# Shaping a minibinder against a helix-turn-helix protein

The target is a helix-turn-helix type 11 domain-containing protein from Eubacteriales, possibly one domain of it.

Target sequence: MRSNMLAKLIREGNTSTDKIICCEIGRLFDRLSDYLYLYDMDKGTVFYGVFCLVFLNGENESYEEIASRLHVASRTVDRYVKSCNVFAKKLIAVEYPLLKKYDSP

Starting binder, 91 residues: MFSKKEDKNFVSRMRKKQSIAVSKAKTKEELLKEFNKIFDEIIEFIKKGGELIGELFLISTARNLLMLVSFGLITKEDYEKVLKRAKKKLK

Computed backbone of the complex, before any changes:
Amino acid sequence: MRSNMLAKLIREGNTSTDKIICCEIGRLFDRLSDYLYLYDMDKGTVFYGVFCLVFLNGENESYEEIASRLHVASRTVDRYVKSCNVFAKKLIAVEYPLLKKYDSP
Amino acid sequence: MFSKKEDKNFVSRMRKKQSIAVSKAKTKEELLKEFNKIFDEIIEFIKKGGELIGELFLISTARNLLMLVSFGLITKEDYEKVLKRAKKKLK
Repeated sequence: MRSNMLAKLIREGNTSTDKIICCEIGRLFDRLSDYLYLYDMDKGTVFYGVFCLVFLNGENESYEEIASRLHVASRTVDRYVKSCNVFAKKLIAVEYPLLKKYDSP
Repeated sequence: MFSKKEDKNFVSRMRKKQSIAVSKAKTKEELLKEFNKIFDEIIEFIKKGGELIGELFLISTARNLLMLVSFGLITKEDYEKVLKRAKKKLK
């Protein structure tokens, strides 16, 4: 099982002194937020909510609390977390090559 | 409660305001003032019935503000002060 890439990127964006990397992480997160928001508006999903509440939020809500807020089962939150990482990986491969090193175990 | 179209219009409008603030502000103080206004508008949207989308957008906007620390446009202390003010107003 590969490590949670978005969790690595969050930690790196919070702690790194490399301004180029931090800016690229910020750009990725803004792009991913916009993509997921629009995807949800089109498909009726809650990917944007999962991304915001699991990865961007500074509060440590459990998956059960997040699921309750989004009106889904907690295993749906777990599944969507994995999907958010897949979406991020695809964006990194195409548009953010400087961040490819965070896609490694 | 807001429709999908009203939510989309709000989010689009507020993302534009963020872009303008970053491109046009001449000082750190102007930038922070504009972001405080943006957070105030998001909070009012939440209070008027846009609770879920408004709260999610608040979170992503806070992350964009953190990105400005990375750009060197504001300090970490500035970021924390803006968020503390916004959290207090949300209550």

The site is mostly helical. The binder's third helix lies across a largely nonpolar patch at target Tyr48, Gly49, Cys52, Leu53 and Leu56, and reaches target Cys22, Cys23 and Gly26. Its first helix meets target Tyr37 and the acidic pair Asp30 and Asp34.

None of these binders has been made or tested, so every structure and binding effect here is a prediction. Each mutant is built from, and compared with, the current lead, our best design so far. Residues belong to the binder unless called the target's.

## 1. Ile53 to Leu

Problem: Ile53, in the third helix, rests against target Tyr37. With Leu here, is the predicted binder stronger or weaker than the starting design?

Solution: Stronger, and it becomes the current lead. Leu keeps the contact, while Leu52, Asn64 and Met67 gain packing on target Leu70, Asp30 and Arg27, respectively. Leucine suits helices better than isoleucine, which may help this one settle.

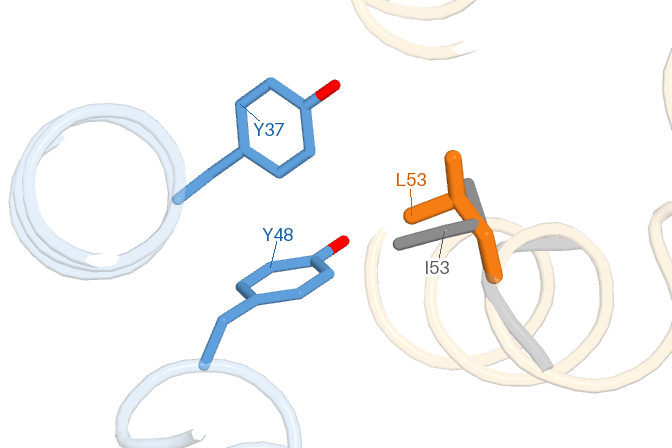
Ile53 to Leu beside target Tyr37 and Tyr48, with the old side chain gray, the new one orange and target residues blue. Dashes in these pictures mark polar contacts in a single prediction; some don't hold up in repeat predictions, and the text doesn't count them.

## 2. Ile20 to Asp and Ser60 to Gln

Problem: Ile20, in the first helix, has no lasting target contact. Ser60, in the third, hydrogen-bonds to target Tyr48. Is this double mutant expected to bind less well?

Solution: No, far better in the prediction, and both replacements carry forward. Asp20 makes no steady contact either, but Gln60 hydrogen-bonds to target Asp30, Asp34 and Tyr48 and packs against target Ser33. Its longer reach into this polar patch is a plausible explanation, though neither replacement is tried alone.

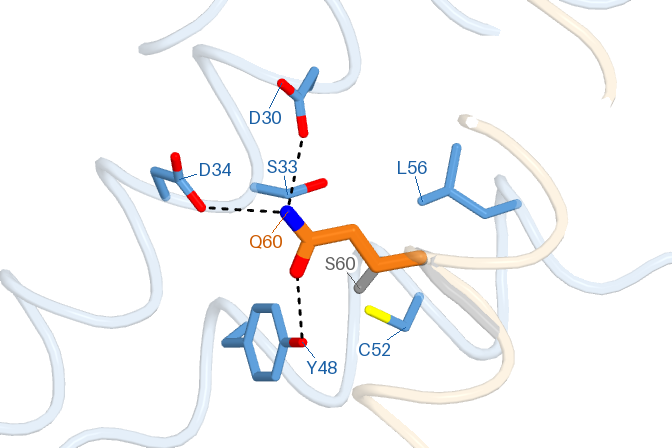
Ser60 to Gln among target Asp30, Ser33, Asp34 and Tyr48.

## 3. Lys8 to Ile, Val11 to Leu, Gln60 to Ser and Asn64 to His

Problem: In the first helix, Lys8 grazes target Tyr37 and Val11 packs against it. Gln60 has the bonds just described, and Asn64 hydrogen-bonds to target Asp30. Evaluate the modelled mutant: better binder, worse, or equivalent?

Solution: Much worse. Ile8 reaches target Leu38 and Leu11 keeps target Tyr37, but Ser60 and His64 hardly meet the target. Losing their hydrogen bonds probably outweighs the added packing, although the replacements cannot be judged separately.

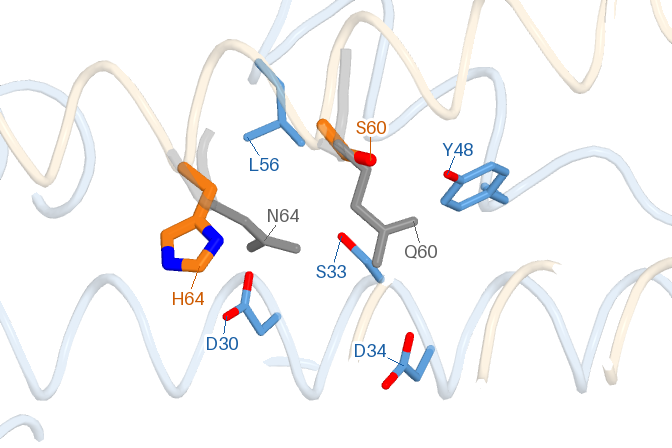
Gln60 to Ser and Asn64 to His near target Asp30, Asp34 and Tyr48.

## 4. Leu66 to Gln

Problem: Leu66, in the third helix, only brushes target Asn14. True or false: Gln would boost predicted affinity.

Solution: False; computed affinity falls. Gln66 brushes the same residue, and Asp7 gains a backbone hydrogen bond to target Tyr37. These contacts do not explain the decline.

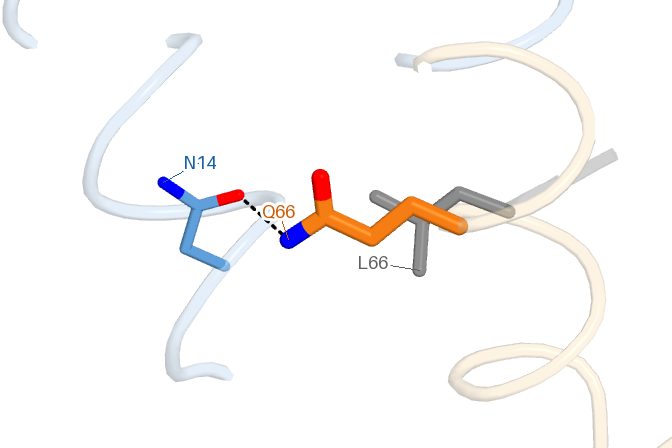
Leu66 to Gln beside target Asn14.

## 5. Arg63 to Gln

Problem: Arg63, in the third helix, hydrogen-bonds to target Asn14 and lies against target Leu56. Does Gln hurt or help predicted binding?

Solution: It hurts. Gln63 keeps both contacts, but nearby Gln60 shifts, trading its hydrogen bond with target Asp30 for one with target Ser33. In this lead, the cost may lie in that rearrangement.

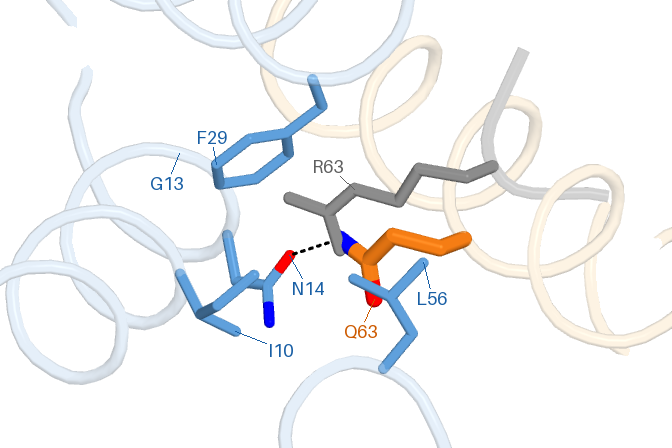
Arg63 to Gln near target Asn14, Phe29 and Leu56.

## 6. Lys8 to Thr, Glu55 to Ala and Gln60 to Met

Problem: Lys8 skims target Tyr37, Glu55 in the third helix forms a salt bridge with target Arg69, and Gln60 bonds to the polar patch. Should the model show a stronger or a weaker binder?

Solution: A far weaker one, with no reliable bound arrangement. Ala cannot form the salt bridge and Met cannot donate glutamine's hydrogen bonds, so either loss, or both, could be responsible.

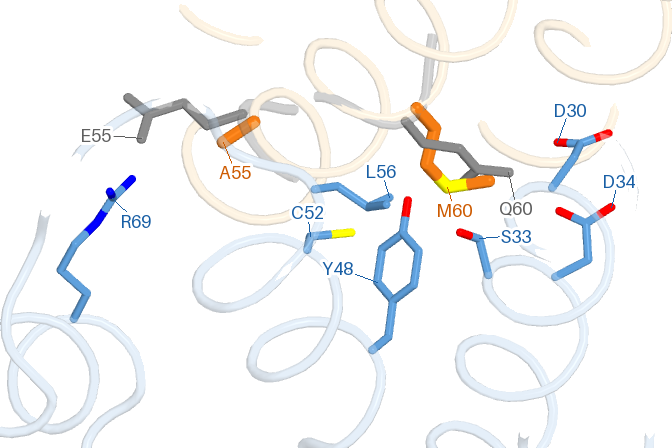
Gln60 to Met and Glu55 to Ala, laid onto the earlier design's pose, near target Asp30, Asp34, Tyr48 and Arg69.

## 7. Phe71 to Leu

Problem: Phe71, late in the third helix, packs against target Cys23. Is the Leu mutant predicted to bind less well?

Solution: Yes, less well. Leu71 still meets target Cys23, but Arg63 loses its packing on target Leu56. With these neighbours, the smaller side chain may seat the helix differently.

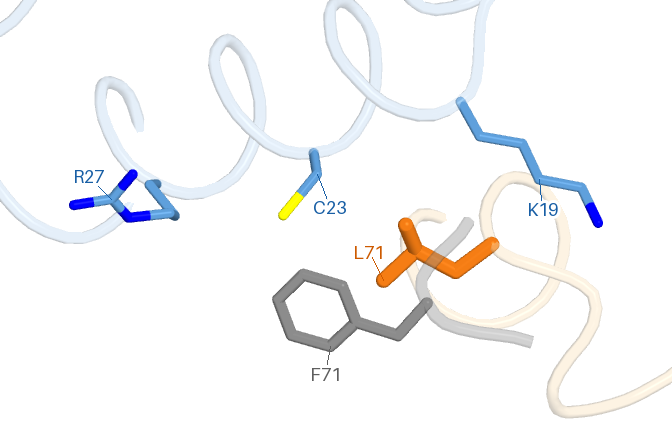
Phe71 to Leu near target Lys19, Cys23 and Arg27.

## 8. Met67 to Ile

Problem: Met67, a turn earlier, covers target Gly26. Is the Ile mutant computed to be a better binder, a worse one, or equivalent?

Solution: A worse one. Ile67 covers the same glycine, whose lack of a side chain lets nonpolar groups approach closely. The contacts offer no clear reason for the drop.

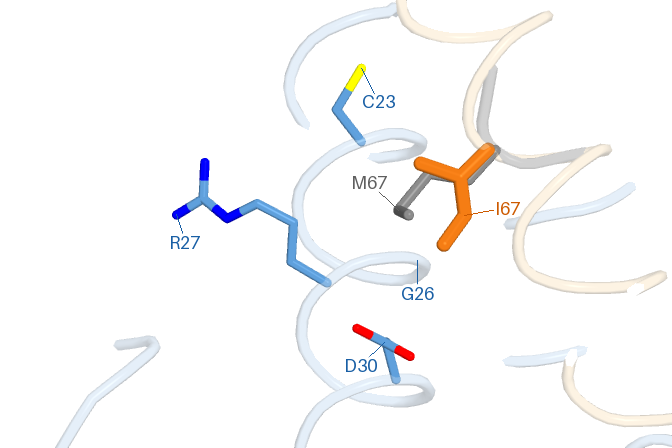
Met67 to Ile near target Cys23, Gly26 and Asp30.

## 9. Phe57 to Leu

Problem: Phe57, in the third helix, has only glancing contact with target Tyr48. True or false: Leu would raise modelled affinity.

Solution: False; it drops sharply in the model. Leu57 is just as peripheral, but Gln60 loses its hydrogen bonds to target Asp30 and Tyr48 and its packing on target Ser33. The ring may be supporting Gln60's position in this lead.

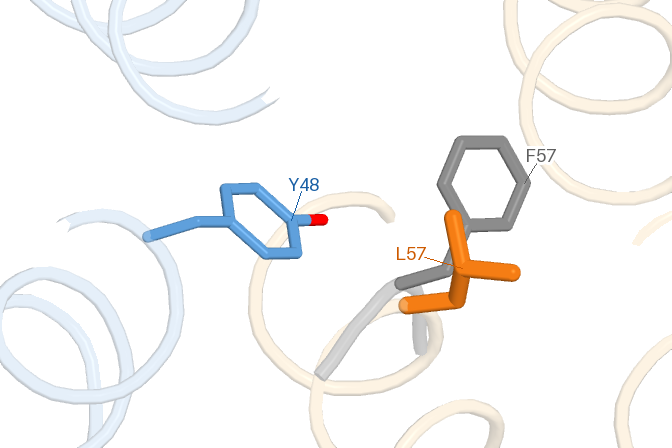
Phe57 to Leu beside target Tyr48.

## 10. Ile59 to Lys

Problem: Ile59, in the third helix, nestles against target Cys52, Leu56 and Asn57. Would Lys hurt or help predicted binding?

Solution: It hurts greatly, and the model finds no convincing way to dock the mutant. Lysine probably buries a charge in a largely nonpolar spot with no acid to balance it.

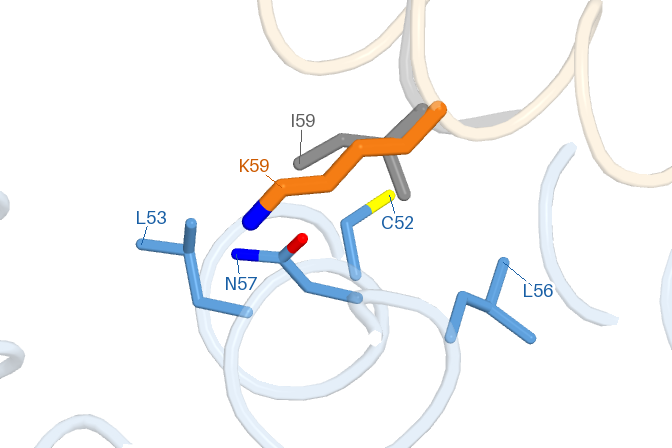
Ile59 to Lys, laid onto the earlier design's pose, among target Cys52, Leu53, Leu56 and Asn57.

## 11. Lys8 to Gln, Ile59 to Val and Phe71 to Ala

Problem: Lys8 grazes target Tyr37, Ile59 sits on the nonpolar patch, and Phe71 meets target Cys23. Is the predicted binder stronger or weaker?

Solution: Much weaker. Gln8 finds target Met41 and Val59 keeps isoleucine's partners, but Ala71 scarcely reaches target Cys23. Shrinking two nonpolar side chains likely loosens the fit, though the blame cannot be divided.

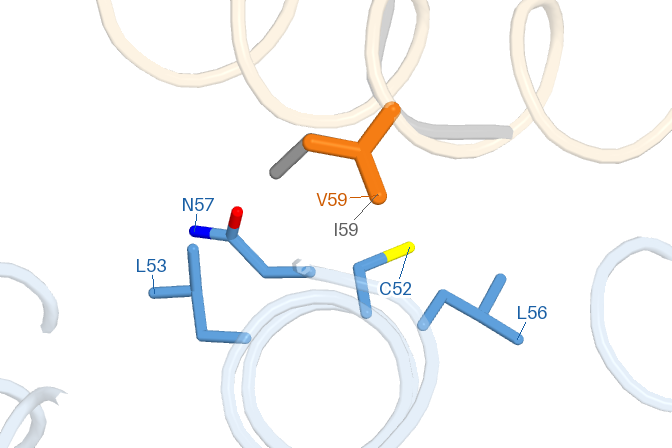
Ile59 to Val among target Cys52, Leu53, Leu56 and Asn57.

## 12. Asn64 to Lys

Problem: Asn64, in the third helix, packs against target Asp30 and hydrogen-bonds to it. Is the Lys mutant expected to bind less well?

Solution: No, it is predicted to bind better and becomes the current lead. Lys64 forms a salt bridge with target Asp30. That charge pairing apparently outweighs Gln60's lost bond to the same acid and Leu53's lost packing on target Tyr37.

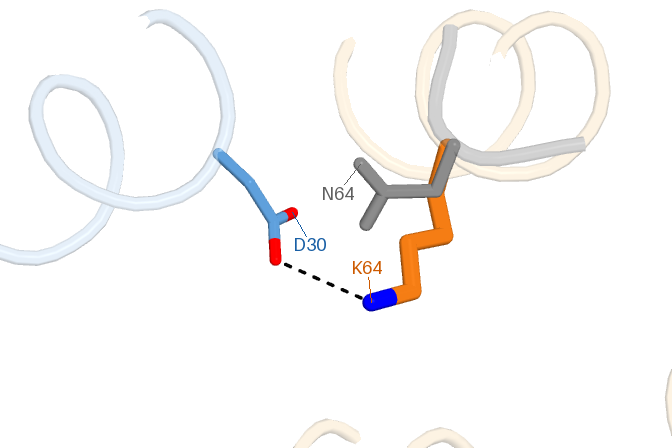
Asn64 to Lys beside target Asp30.

## 13. Asp7 to Glu, Met67 to Ile and Phe71 to Leu

Problem: Asp7, in the first helix, brushes target Tyr37. Met67 now packs on target Gly26 and Asp30, and Phe71 on target Cys23 and Arg27. Evaluate the modelled binder: better, worse, or equivalent?

Solution: Better, and all three replacements carry forward. Glu7 stays peripheral, Ile67 covers target Gly26, and Leu71 fits against target Lys19, Cys22 and Cys23. Gln60 gives up its bonds to target Asp34 and Tyr48 and packs on target Leu56. Ile67 and Leu71 each lowered predicted binding alone, so they may need each other, Glu7 or Lys64.

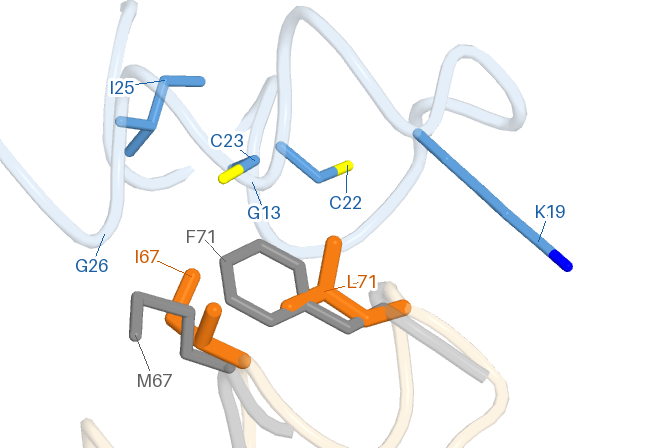
Phe71 to Leu and Met67 to Ile, with the old binder laid onto the new pose, near target Lys19, Cys22, Cys23 and Gly26.

## 14. Leu66 to Gln

Problem: Leu66 still only skims target Asn14. True or false: in this lead, Gln would boost predicted affinity.

Solution: False; computed affinity stays about level, and the current lead is kept. Gln66 also skims target Asn14. The earlier penalty seems to depend on the surrounding design.

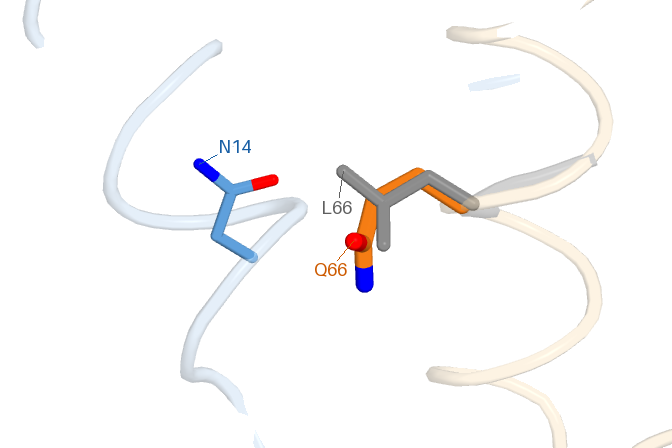
Leu66 to Gln next to target Asn14.

## 15. Ser19 to Asp, Phe57 to Leu, Arg63 to Gln and Leu66 to Gln

Problem: Ser19, in the first helix, has no steady target partner. Phe57 and Leu66 graze target Tyr48 and Asn14, respectively. Arg63 packs on target Ile10, Phe29 and Leu56, hydrogen-bonding to target Asn14 and the backbone of target Leu56. Together, do the replacements hurt or help predicted binding?

Solution: They help, and this becomes the current lead. Gln63 keeps the bond to target Asn14 and packing on target Phe29 and Leu56, while Gln66 now packs on target Asn14. Leu57 remains peripheral, and Asp19 sits near the like charge of target Asp30, normally a drawback. No single replacement can take the credit. Leu57 and Gln63 may be tolerated now because the Gln60 bonds they once disturbed are already gone.

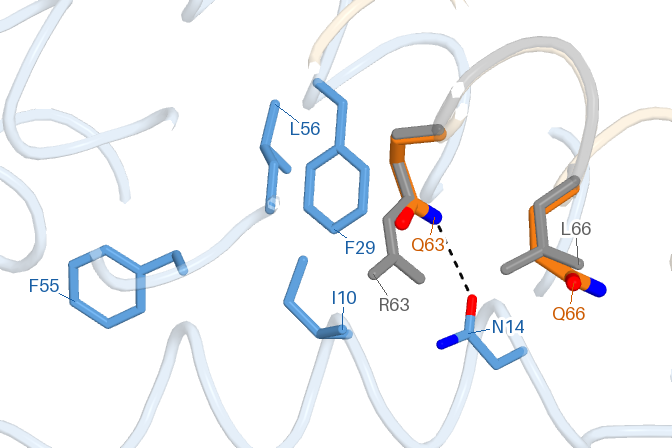
Arg63 to Gln and Leu66 to Gln near target Ile10, Asn14, Phe29 and Leu56.

## 16. Gln63 to Asn

Problem: Gln63 bonds to target Asn14 and rests on target Phe29 and Leu56. Does Asn give a stronger or a weaker predicted binder?

Solution: Neither; it is about equivalent, and Gln63 stays. The shorter Asn63 retains only the packing on target Leu56, suggesting that the hydrogen bond contributes little here.

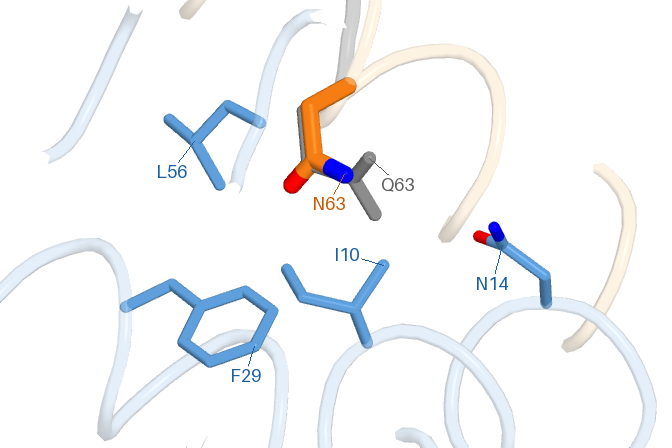
Gln63 to Asn near target Asn14, Phe29 and Leu56.

## 17. Val11 to Ile and Ser70 to Leu

Problem: Val11 packs on target Tyr37. Ser70, in the third helix, hydrogen-bonds to the backbone of target Gly13 and touches target Cys22. Is this mutant expected to bind less well?

Solution: Yes, far less well in the model. Ile11 keeps its partner, and Leu70 meets target Cys22 and Cys23 but cannot make serine's bond. Lys8 and Arg15 lose packing on target Tyr37 and Asp30, respectively. Added bulk at either position may displace the binder.

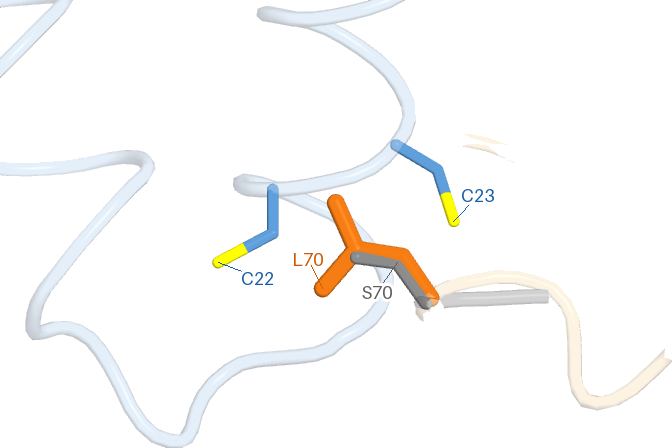
Ser70 to Leu, with the old binder laid onto the new pose, beside target Cys22 and Cys23.

## 18. Ser70 to Tyr and Leu71 to Phe

Problem: Ser70 bonds to the backbone of target Gly13, and Leu71 packs on target Lys19, Cys22 and Cys23. With two aromatic rings here, is the computed binder better, worse, or equivalent?

Solution: Much worse. Tyr70 keeps the backbone bond, while Phe71 shifts to target Cys23 and Arg27. Lys8, Arg15 and Gln60 all lose packing. Since the bond survives, crowding seems the likelier cause, though neither ring is tried alone in this lead.

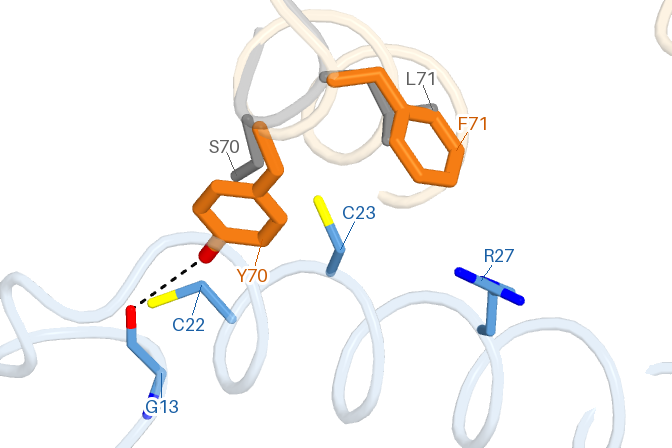
Ser70 to Tyr and Leu71 to Phe, with the old binder laid onto the new pose, near target Gly13, Cys22, Cys23 and Arg27.

## 19. Leu56 to Ile

Problem: The binder's Leu56, in the third helix, packs on target Tyr48, Gly49, Cys52 and Leu53. True or false: Ile would raise predicted affinity.

Solution: False; computed affinity goes down. Ile56 loses contact with target Gly49 and keeps the rest. Branching closer to the backbone probably fills this hollow less well.

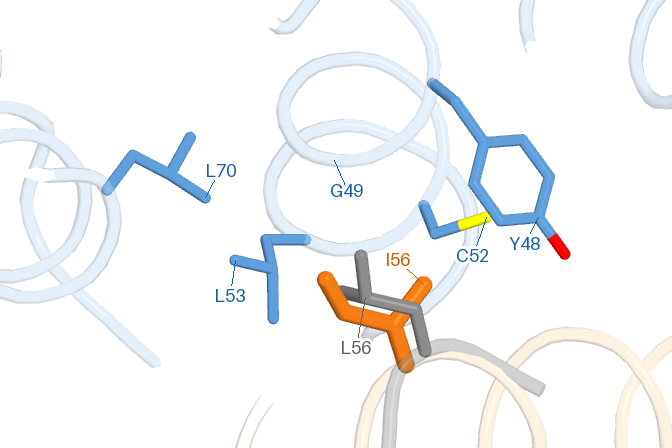
Binder Leu56 to Ile among target Tyr48, Gly49, Cys52 and Leu53.

## What this target wants

The best design is mutant 15, predicted to bind far better than the starting binder, with a confidently modelled interface.

Final sequence: MFSKKEEKNFVSRMRKKQDDAVSKAKTKEELLKEFNKIFDEIIEFIKKGGELLGELLLIQTAQKLQILVSLGLITKEDYEKVLKRAKKKLK

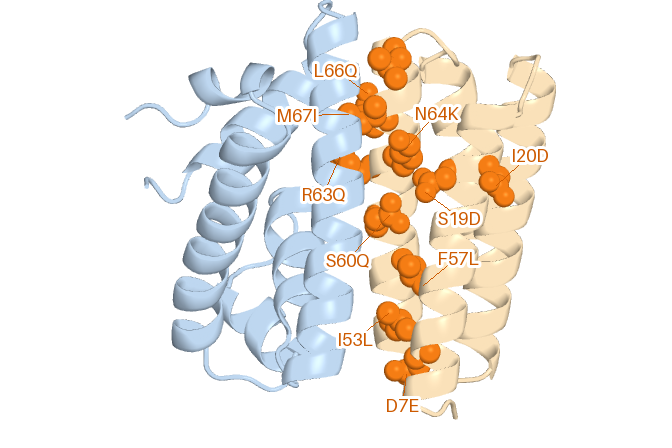
The final complex, with the target pale blue, the binder pale orange and side chains that differ from the start as orange spheres.

The predictions favor a third helix anchored by well-fitted nonpolar side chains: Leu56 over target Gly49 and Cys52, and Ile59 against target Cys52 and Leu56. Leu53 is preferred to Ile. Farther along, Ile67 covers target Gly26 and Leu71 meets target Cys22 and Cys23, though these two are favored only in combination with other replacements. Between them, small Ser70 bonds to the backbone of target Gly13. In the first helix, Val11 rests on target Tyr37.

Around this packing, the models favor complementary charges: Lys64 with target Asp30, Arg15 with target Asp34, and Glu55 with target Arg69. Only Lys64 is tested alone. Gln is the favored residue at position 60, although its early hydrogen bonds do not persist, and position 63 accepts Gln or Asn.

The predictions argue against a positive charge at 59 or Ile at 56. They also disfavor combinations that put bulk at 70, shrink 59 and 71, or strip the polar groups from 55 and 60. At positions 57, 63, 66, 67 and 71, a replacement that lowers predicted binding in one design appears in the best one, so each needs judging alongside its neighbours.